Reading an antibody interface with human PPT2

The target is human lysosomal thioesterase PPT2: SYKPVIVVHGLFDSSYSFRHLLEYINETHPGTVVTVLDLFDGRESLRPLWEQVQGFREAVVPIMAKAPQGVHLICYSQGGLVCRALLSVMDDHNVDSFISLSSPQMGQYGDTDYLKWLFPTSMRSNLYRICYSPWGQEFSICNYWHDPHHDDLYLNASSFLALINGERDHPNATVWRKNFLRVGHLVLIGGPDDGVITPWQSSFFGFYDANETVLEMEEQLVYLRDSFGLKTLLARGAIVRCPMAGISHTAWHSNRTLYETCIEPWLS

The starting binder is an antibody Fv: VH: QVQLVQSGAEVKKPGSSVKVSCKASGYTFSSYAISWVRQAPGQGLEYLGYIFPIWYTANYNDKFKGRVTITADKSTSTAYMELSSLRSEDTAVYYCARVDEEYGSYGMDVWGQGTMVTVSS VL: DVVMTQSPLSLPVTLGQPASISCRSSQSLVWRTSNTYLYWFQQRPGQSPRRLIYKVSDRDSGVPDRFSGSGSGTDFTLKISRVEAEDVGVYYCMQGTHWPSTFGQGTKLEIK

The two are predicted to dock like this:
């Protein structure tokens, strides 16, 4: 029988968004138990990411306990950050495949689409003023906002991303790295036509330098220092990169070709 | 000139709800958080919560969580605070205030004129 | 919740003389390794509060230079070098570092 699958949704999202993904899994892996977690739905997805990690941790414990052979995680958008932190804080997780579905793993530096016409001054150049403050960090989007032009403020202010990436010192960093390295495979999915994740290469641990030139994963300090285990995972052959063009942000979990190419092979 | 204009005074019975409006002008409404603060007669200031209109999501003081709802309407540049299950101790002047964008804090650089809410039988 | 304690709660002052108001927090108000989110507000009789000082010592635009803020960590002071008749009202400190924001009890400044 197949390992159970746990699905974690993204910002302003809910479990209903994954109905097509569930159909694809049922067709190719009949009998697989799939749980789409319905915590922090809609506007609750703006709660601080550490709060979300704690809630999802409580929800996954009984599922993992019933499956000693292991489980798989499929984590979409903001949910991929929740899942990566989850894998760092759980010393007893049994996750085989961590499938990161168009997630801003190195951060986000892009305006939300629908607000651009309502808000003619670019928000991305000014959002650091809000996000790098105590009350801004009370909102999830600010927990992974990464302004490449104010990196000093990011490093000081971030309550989440700078910590789980090992960019700012934390007493638990060694333990978090050890726990994350328990994962069997890290499957990175994303593409240039996403339209929301900015830069789209954040889904592959790439990100802007100070000139907004994208540096790939292997050029990032967090990779070179192996801060949370990316270099170790790559050396093990445990990182799978599955870029796909032509898919918009809301379509990753409802595209059959994407599922068959990038997800299905990892659902043993 | 930045201005916050609140709705008029209200008299309410215990157990009912009140919804106070706060109309903003003179700045880009969605760029700044709006805070809500109250002051019971002869008493000090008490913080209720704040909203970022850009995300339509509020953060609440736990003391009021479950009874207070803060919302915003970007099309009318108006924030709202609704307090339910009213009690006599909720009698107070309710203020909205804009949070200073430069600091991203609860700095409240511009305040509304206040709305008196009286809860009596 | 962070407790903000003001002293004195009532402050009668002779016109032209200095006034000083103390505010103490139950926890440090330094956020990370950078800013200290401590504010002072003035509420004149019958009016809404007005921000005077932000980040411990920075005066808002239009606030007279006779108002000054100082302090660090947990201890803060608002000073008025020469009290004027228009300064009558209640003064509140507030912290913005820790959720939820909290105010001191207020200090009522009166001309004696």
């Amino acid at each position: 029988s197949y390992k159970p699958v746990i699905v974690v949704h993204g910002l302003f999202d809910s479990s209903y968004s994954f109905r097509h993904l569930l159909e694809y899994i049922n067709e190719t892996h009949p009998g697989t138990v799939v749980t789409v977690l319905d915590l922090f739905d809609g506007r609750e997805s703006l709660r601080p990411l550490w709060e979300q990690v704690q809630g999802f941790r409580e929800a996954v414990v009984p599922i993992m306990a019933k499956a000693p052979q292991g489980v798989h995680l499929i984590c979409y958008s903001q949910g991929g950050l929740v899942c990566r932190a989850l894998l760092s804080v759980m010393d007893d997780h049994n996750v085989d495949s961590f499938i990161s579905l168009s997630s801003p793993q190195m951060g986000q530096y892009g305006d939300t689409d629908y607000l651009k016409w309502l808000f003619p001054t670019s928000m991305r150049s000014n959002l650091y003023r809000i996000c790098y403050s105590p009350w801004g960090q009370e909102f999830s989007i600010c927990n992974y906002w990464h302004d490449p032009h104010h990196d000093d403020l990011y490093l000081n202010a971030s309550s989440f991303l700078a910590l789980i990436n090992g960019e700012r010192d934390h007493p638990n960093a060694t333990v978090w790295r050890k726990n994350f390295l328990r994962v069997g495979h890290l499957v990175l999915i994303g593409g240039p036509d996403d339209g929301v994740i900015t830069p789209w290469q954040s889904s592959f641990f790439g990100f802007y330098d100070a000139n907004e030139t994208v540096l790939e994963m292997e050029e990032q300090l967090v990779y070179l220092r192996d801060s949370f285990g990316l270099k170790t995972l790559l050396a093990r052959g445990a990182i799978v990169r599955c870029p796909m063009a032509g898919i918009s942000h809301t379509a990753w979990h409802s595209n059959r070709t994407l599922y068959e190419t990038c997800i299905e092979p990892w659902l043993s | 000139q930045v201005q916050l204009v609140q709705s008029g005074a209200e008299v309410k019975k215990p157990g009912s709800s009140v919804k106070v409006s706060c109309k903003a002008s003179g700045y880009t409404f969605s760029s700044y958080a709006i805070s809500w603060v109250r002051q019971a007669p002869g008493q000090g200031l008490e913080y209720l919560g704040y909203i970022f209109p850009i995300w339509y999501t509020a953060n609440y003081n736990d003391k009021f969580k479950g009874r207070v709802t803060i919302t915003a309407d970007k099309s009318t540049s108006t924030a709202y605070m609704e307090l339910s299950s009213l009690r006599s101790e909720d009698t107070a002047v309710y203020y909205c205030a804009r949070v200073d964008e430069e600091y991203g804090s609860y700095g409240m650089d511009v305040w509304g004129q206040g709305t008196m809410v009286t809860v009596s039988s | 919740d962070v407790v903000m304690t003001q002293s004195p709660l009532s402050l009668p002052v002779t016109l032209g003389q200095p006034a000083s108001i103390s505010c103490r927090s139950s926890q440090s108000l330094v956020w990370r390794t950078s800013n200290t989110y401590l504010y002072w507000f003035q509420q004149r009789p019958g009016q809404s509060p007005r921000r005077l000082i932000y980040k411990v010592s920075d005066r808002d635009s239009g606030v007279p230079d006779r108002f000054s803020g100082s302090g660090s960590g947990t201890d803060f002071t608002l000073k008025i070098s020469r009290v004027e008749a228009e300064d009558v009202g209640v003064y509140y400190c507030m912290q913005g570092t820790h959720w939820p924001s909290t105010f001191g009890q207020g200090t009522k400044l009166e001309i004696k």

Numbering runs sequentially along each chain. Binder residues are marked heavy or light, and all others belong to the target. The structures are computed, and each effect on binding is a judgment drawn from a modelled interface, with nothing measured.

At the start, heavy Y50, F52, V99 and Y106 gather around target W135, while heavy W55 lies against the hydrophobic group L46, F139, I141 and C142. Target R43 and R47 border CDR-H2, and CDR-L1 covers the surface around P134 and N156. Each mutant is made from the best design so far, called the working design.

Is it true that heavy I54T would leave binding unaffected? Prediction: yes, essentially, and the working design stays. This CDR-H2 side chain trades target M123 for L118 and F119, so a smaller, more polar residue seems able to find other neighbours.

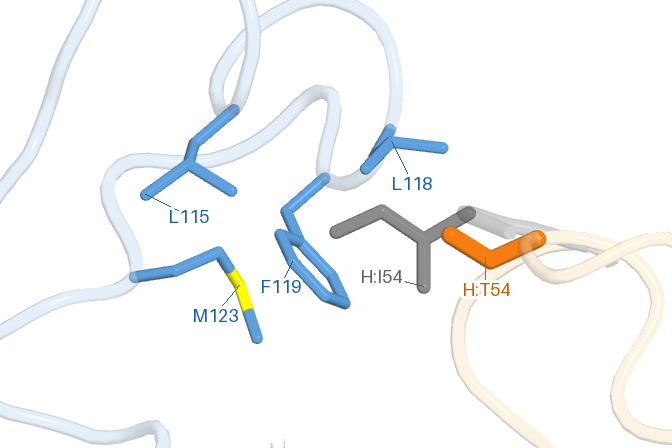
Heavy I54T near target L115, L118, F119 and M123, with the old side chain gray, the new one orange and target residues blue. The close-ups each come from a single predicted structure, whose polar contacts are dashed; the discussion ignores those that don't recur across predictions.

Would heavy W55Y strengthen the grip on PPT2? Prediction: no, it weakens the grip greatly and is dropped. Tryptophan rests on L46, F139, I141 and C142, whereas the tyrosine mutant cannot be placed reliably. A hydroxyl may be costly to bury among such nonpolar residues.

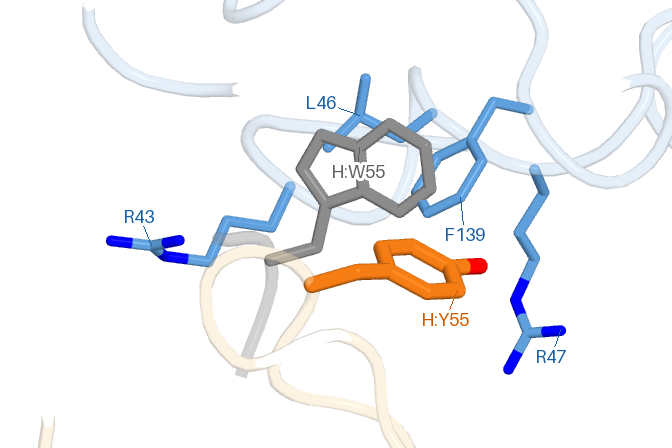
Heavy W55Y, with the old binder laid onto the new pose, near target R43, L46, R47 and F139.

Would the antibody bind better or worse after heavy W55F? Prediction: better, and the edit is carried forward. Phenylalanine keeps F139, I141 and C142 and exchanges L46 for I130. Taken together, the three rings suggest that this patch prefers a compact aromatic with no polar group.

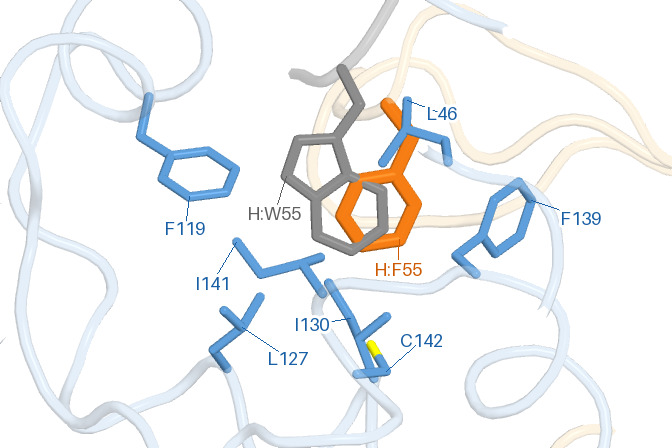
Heavy W55F among target L46, I130, F139, I141 and C142.

Compare the heavy T57V mutant with the working design: which binds more tightly? Prediction: the working design, so threonine stays. Valine, in CDR-H2, retains F139 but touches R43 in place of L46, and heavy Y50 loses its hydrogen bond to the W135 backbone. Swapping a hydroxyl for a methyl may disturb how the loop sits.

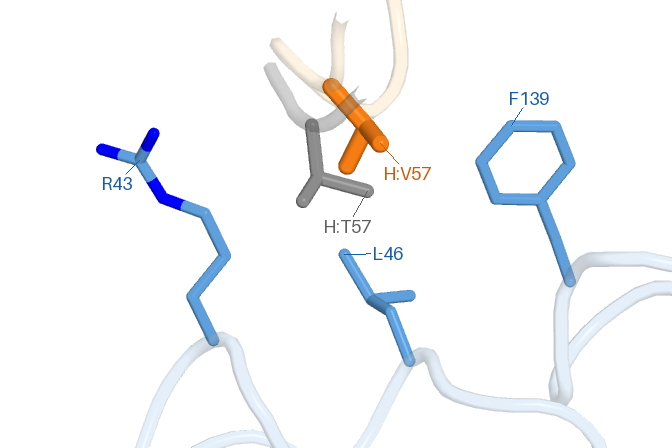
Heavy T57V beside target R43, L46 and F139.

If the heavy Y50L mutant were built, would it beat the working design? Prediction: probably not; they would be even, and the edit is left out. Leucine still touches W135 but gives up tyrosine's hydrogen bond to that backbone and its contact with F139. New hydrogen bonds elsewhere in CDR-H2, to R47 and the W117 backbone, may compensate.

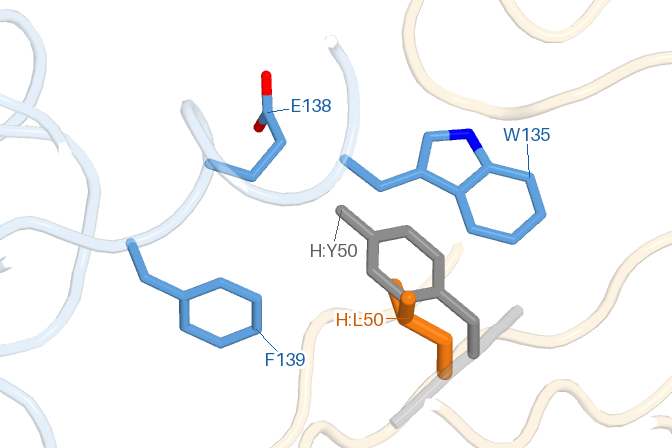
Heavy Y50L beside target W135, E138 and F139.

Is it true that heavy Y56E would make no difference to binding? Prediction: yes, near enough, and tyrosine remains. Its ring lies against R43, W117 and L118, while glutamate keeps L118 and forms a salt bridge with R43. Both bond to R43 through their backbone. The new charge pair perhaps only repays the lost packing.

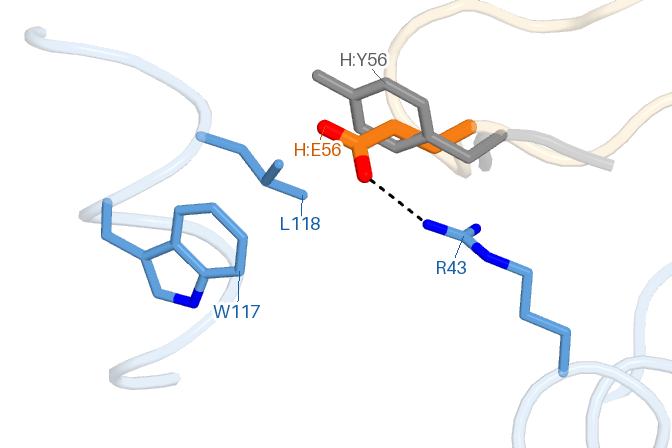
Heavy Y56E with target R43, W117 and L118.

Would heavy N59E tighten the antibody's hold? Prediction: no, the hold is far weaker, and the edit is discarded. This CDR-H2 asparagine hydrogen-bonds to E138 in the working design. Glutamate would bring one negative charge up to another, although repulsion remains an inference because the mutant has no trustworthy pose.

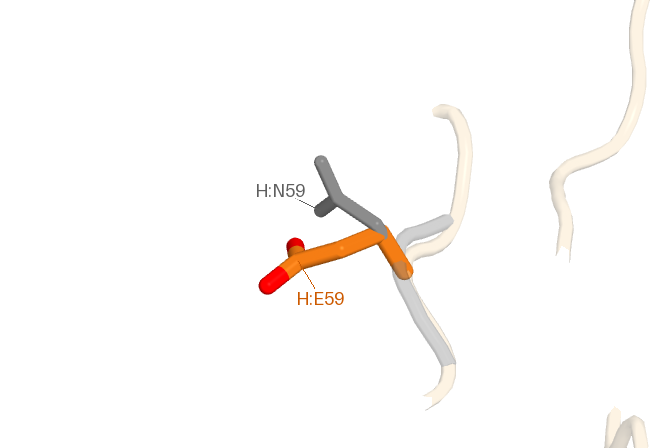
Heavy N59E, with the old binder laid onto the new pose and no target residue close enough to draw.

Would binding be better or worse after light R32L? Prediction: much worse, apparently, so arginine stays. From CDR-L1 it hydrogen-bonds to the backbones of N156 and A157 and touches S159, despite the like charge of R168 nearby. A leucine side chain cannot make such bonds, which may explain the drop, but the mutant's placement is uncertain.

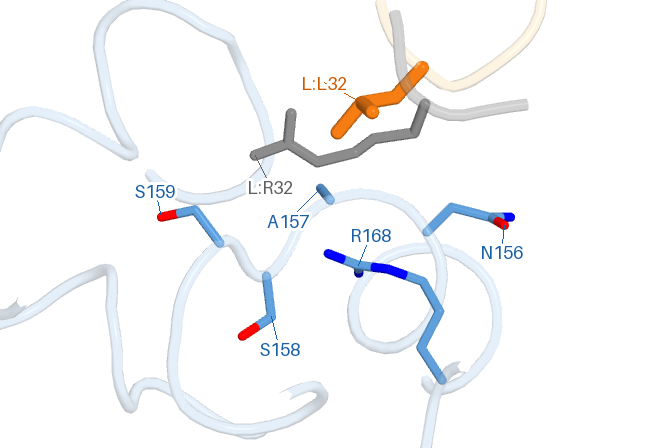
Light R32L near target N156, A157, S158, S159 and R168.

Set the heavy T57A mutant beside the working design: which binds more tightly? Prediction: the mutant, which becomes the working design. Alanine touches L46 and F139 just as threonine does, so the contacts do not explain the gain. With valine below threonine and alanine above it, the position may favor a small, unbranched side chain.

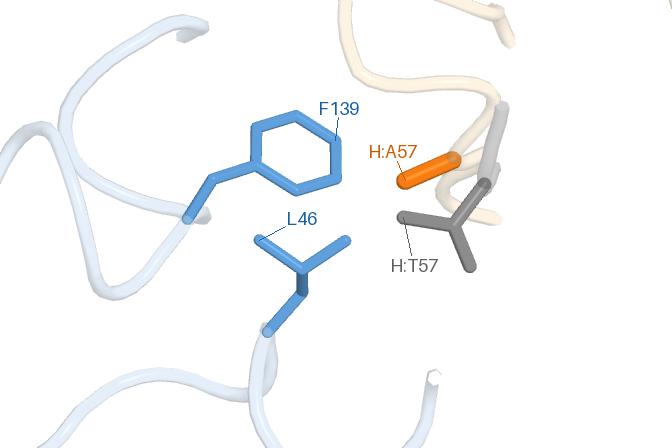
Heavy T57A against target L46 and F139.

Assuming the heavy E101N mutant were made, would it outdo the working design? Prediction: most likely, yes, and the edit is kept. In CDR-H3, glutamate rests against R129 and I130 without forming a salt bridge. Asparagine lets go of I130 but hydrogen-bonds to R129, so its shorter reach may matter more here than an opposite charge.

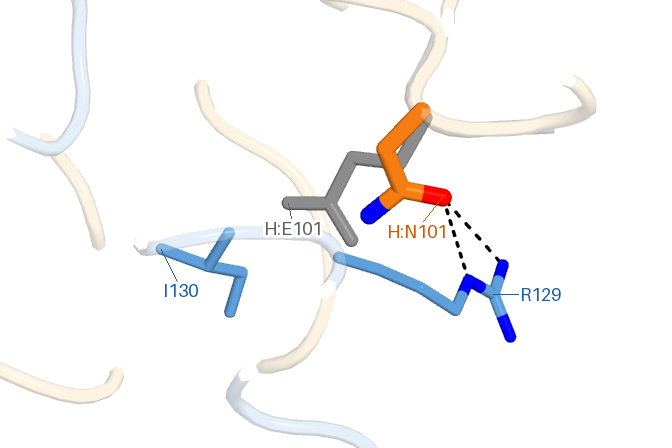
Heavy E101N beside target R129 and I130.

Is it true that heavy F52V + heavy N59F + heavy V99W would leave binding unchanged? Prediction: no, binding would fall sharply, and none is kept. Valine holds I130 and F139 but loses phenylalanine's reach to W135 and G136. Heavy F59 swaps the hydrogen bond to E138 for contact with F139, and heavy W99 puts a much larger group against W135. Lost bonding or crowding could be responsible, but the edits cannot be judged separately.

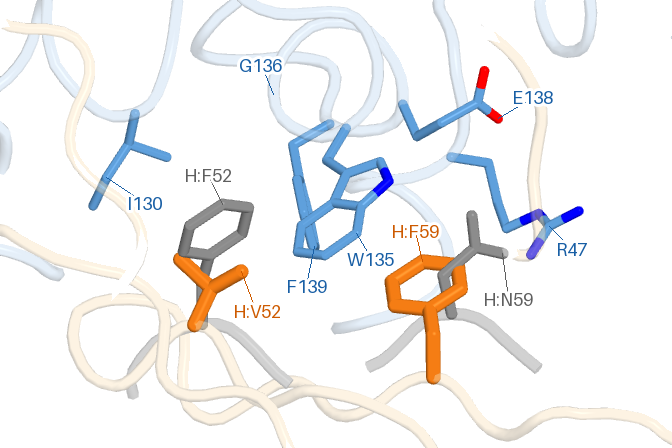
Heavy F52V + heavy N59F near target R47, I130, W135, E138 and F139.

Would heavy Y50F + heavy F52L + light W31I strengthen the grip? Prediction: no, it weakens greatly, and the working design stands. Heavy F50 lacks the hydroxyl that bonds to the W135 backbone, and heavy L52 loses G136. Light I31 makes no lasting contact where tryptophan spans Y132, S133, P134, Q137 and A157. Losing that broad ring is a plausible cause, though it is not tested alone.

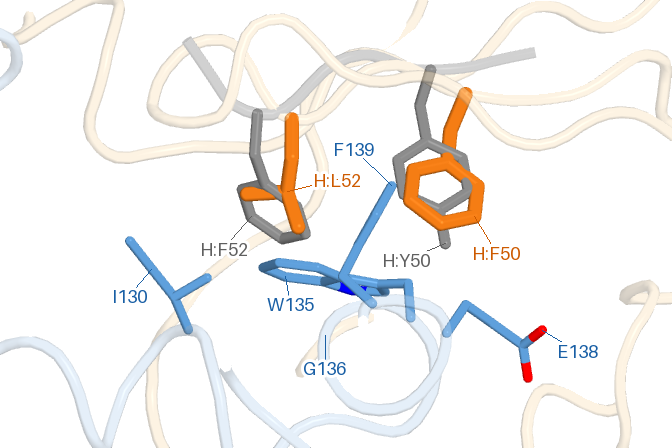
Heavy Y50F + heavy F52L near target I130, W135, G136, E138 and F139.

Would the antibody bind better or worse after heavy F52L + heavy P53I + heavy Y106E? Prediction: worse, so all three are set aside. Leucine loses W135 and G136, and isoleucine finds no stable partner where proline grazes F119. In CDR-H3, glutamate hydrogen-bonds to S133 and the W135 backbone but surrenders tyrosine's hold on R129. The new bonds seem insufficient to cover the combined losses.

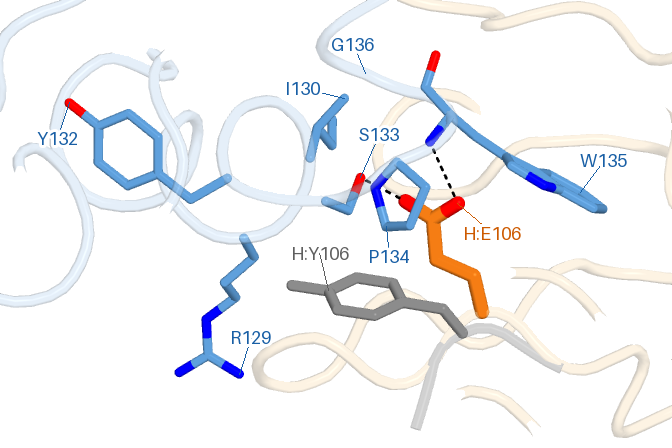
Heavy Y106E among target R129, I130, S133 and W135.

Compare heavy F52I + light T33D + light S101R with the working design: which binds more tightly? Prediction: the mutant, and all three edits go forward. Heavy I52 keeps only I130 and F139, and light D33 touches N156 without threonine's hydrogen bonds. In CDR-L3, where serine only brushes W135, arginine lies against it and forms a salt bridge with E138. Heavy Y50 and light W99 also engage E138. Pairing with that acid may drive the gain, but the credit belongs to the set.

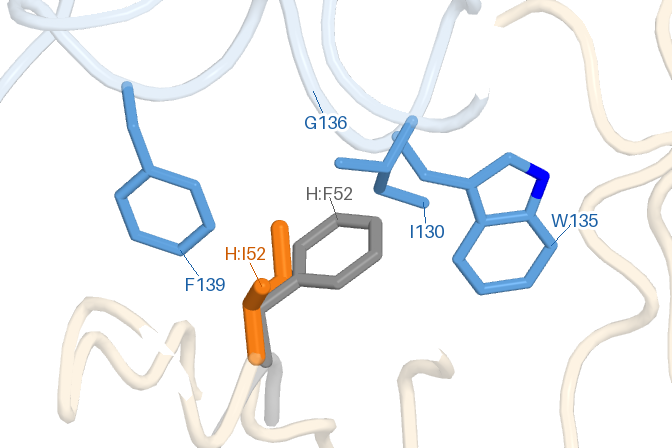
Heavy F52I beside target I130, W135, G136 and F139.

If heavy I54Q + light R101Y were built, would it beat the working design? Prediction: probably not; they look even, and neither edit is adopted. Glutamine leaves F119 and L127, keeps M123 and bonds to the backbones of W117 and L118. Tyrosine stays on W135 and replaces the E138 salt bridge with hydrogen bonds to the P134 and W135 backbones. These exchanges may roughly cancel.

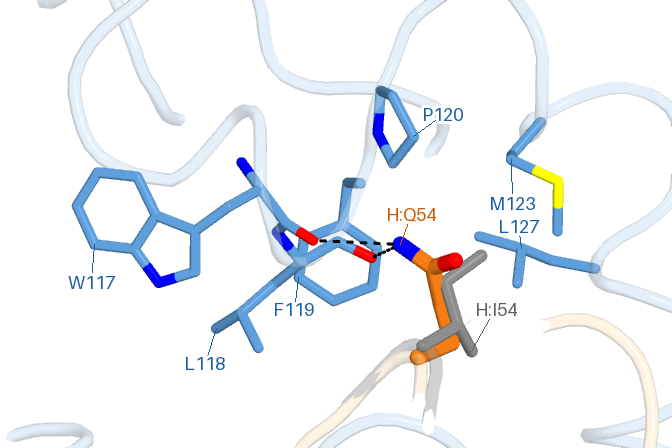
Heavy I54Q near target W117, L118, F119, P120, M123 and L127.

The best design overall carries heavy F52I + W55F + T57A + E101N and light T33D + S101R, and is predicted to bind far better than the start, with a confidently modelled interface. Its sequence is: VH: QVQLVQSGAEVKKPGSSVKVSCKASGYTFSSYAISWVRQAPGQGLEYLGYIIPIFYAANYNDKFKGRVTITADKSTSTAYMELSSLRSEDTAVYYCARVDNEYGSYGMDVWGQGTMVTVSS VL: DVVMTQSPLSLPVTLGQPASISCRSSQSLVWRDSNTYLYWFQQRPGQSPRRLIYKVSDRDSGVPDRFSGSGSGTDFTLKISRVEAEDVGVYYCMQGTHWPRTFGQGTKLEIK

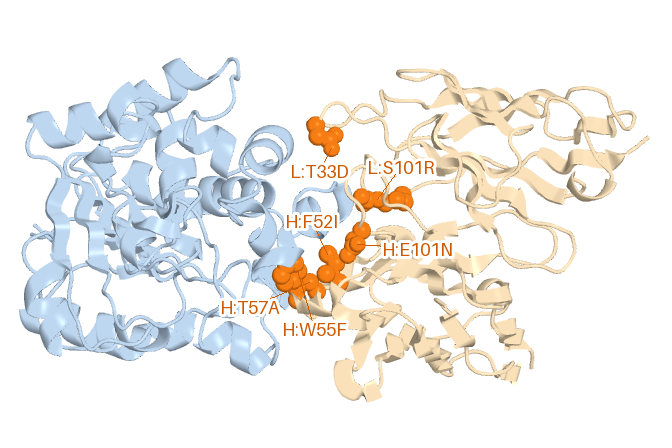
The final complex, with the target pale blue, the binder pale orange and side chains that differ from the start as orange spheres.

So what does PPT2 want from a binder? The predictions favor a hydrophobic core: phenylalanine at heavy 55 against I141 and C142, a small alanine at heavy 57 against F139, and heavy Y50, V99 and Y106 around W135. At the rim they favor well-matched polar groups, with asparagine at heavy 101 by R129, asparagine at heavy 59 near R47 and E138, and arginine at light 32 by A157. A broad ring at light 31, isoleucine at heavy 52 and arginine at light 101 also appear suitable, though the evidence comes only from combined edits.

Heavy 50, 54 and 56 accept some change at little predicted cost. The predictions argue against tyrosine at heavy 55, valine at heavy 57, an acid at heavy 59 and leucine at light 32, and against replacing several of the interface's aromatic rings at once.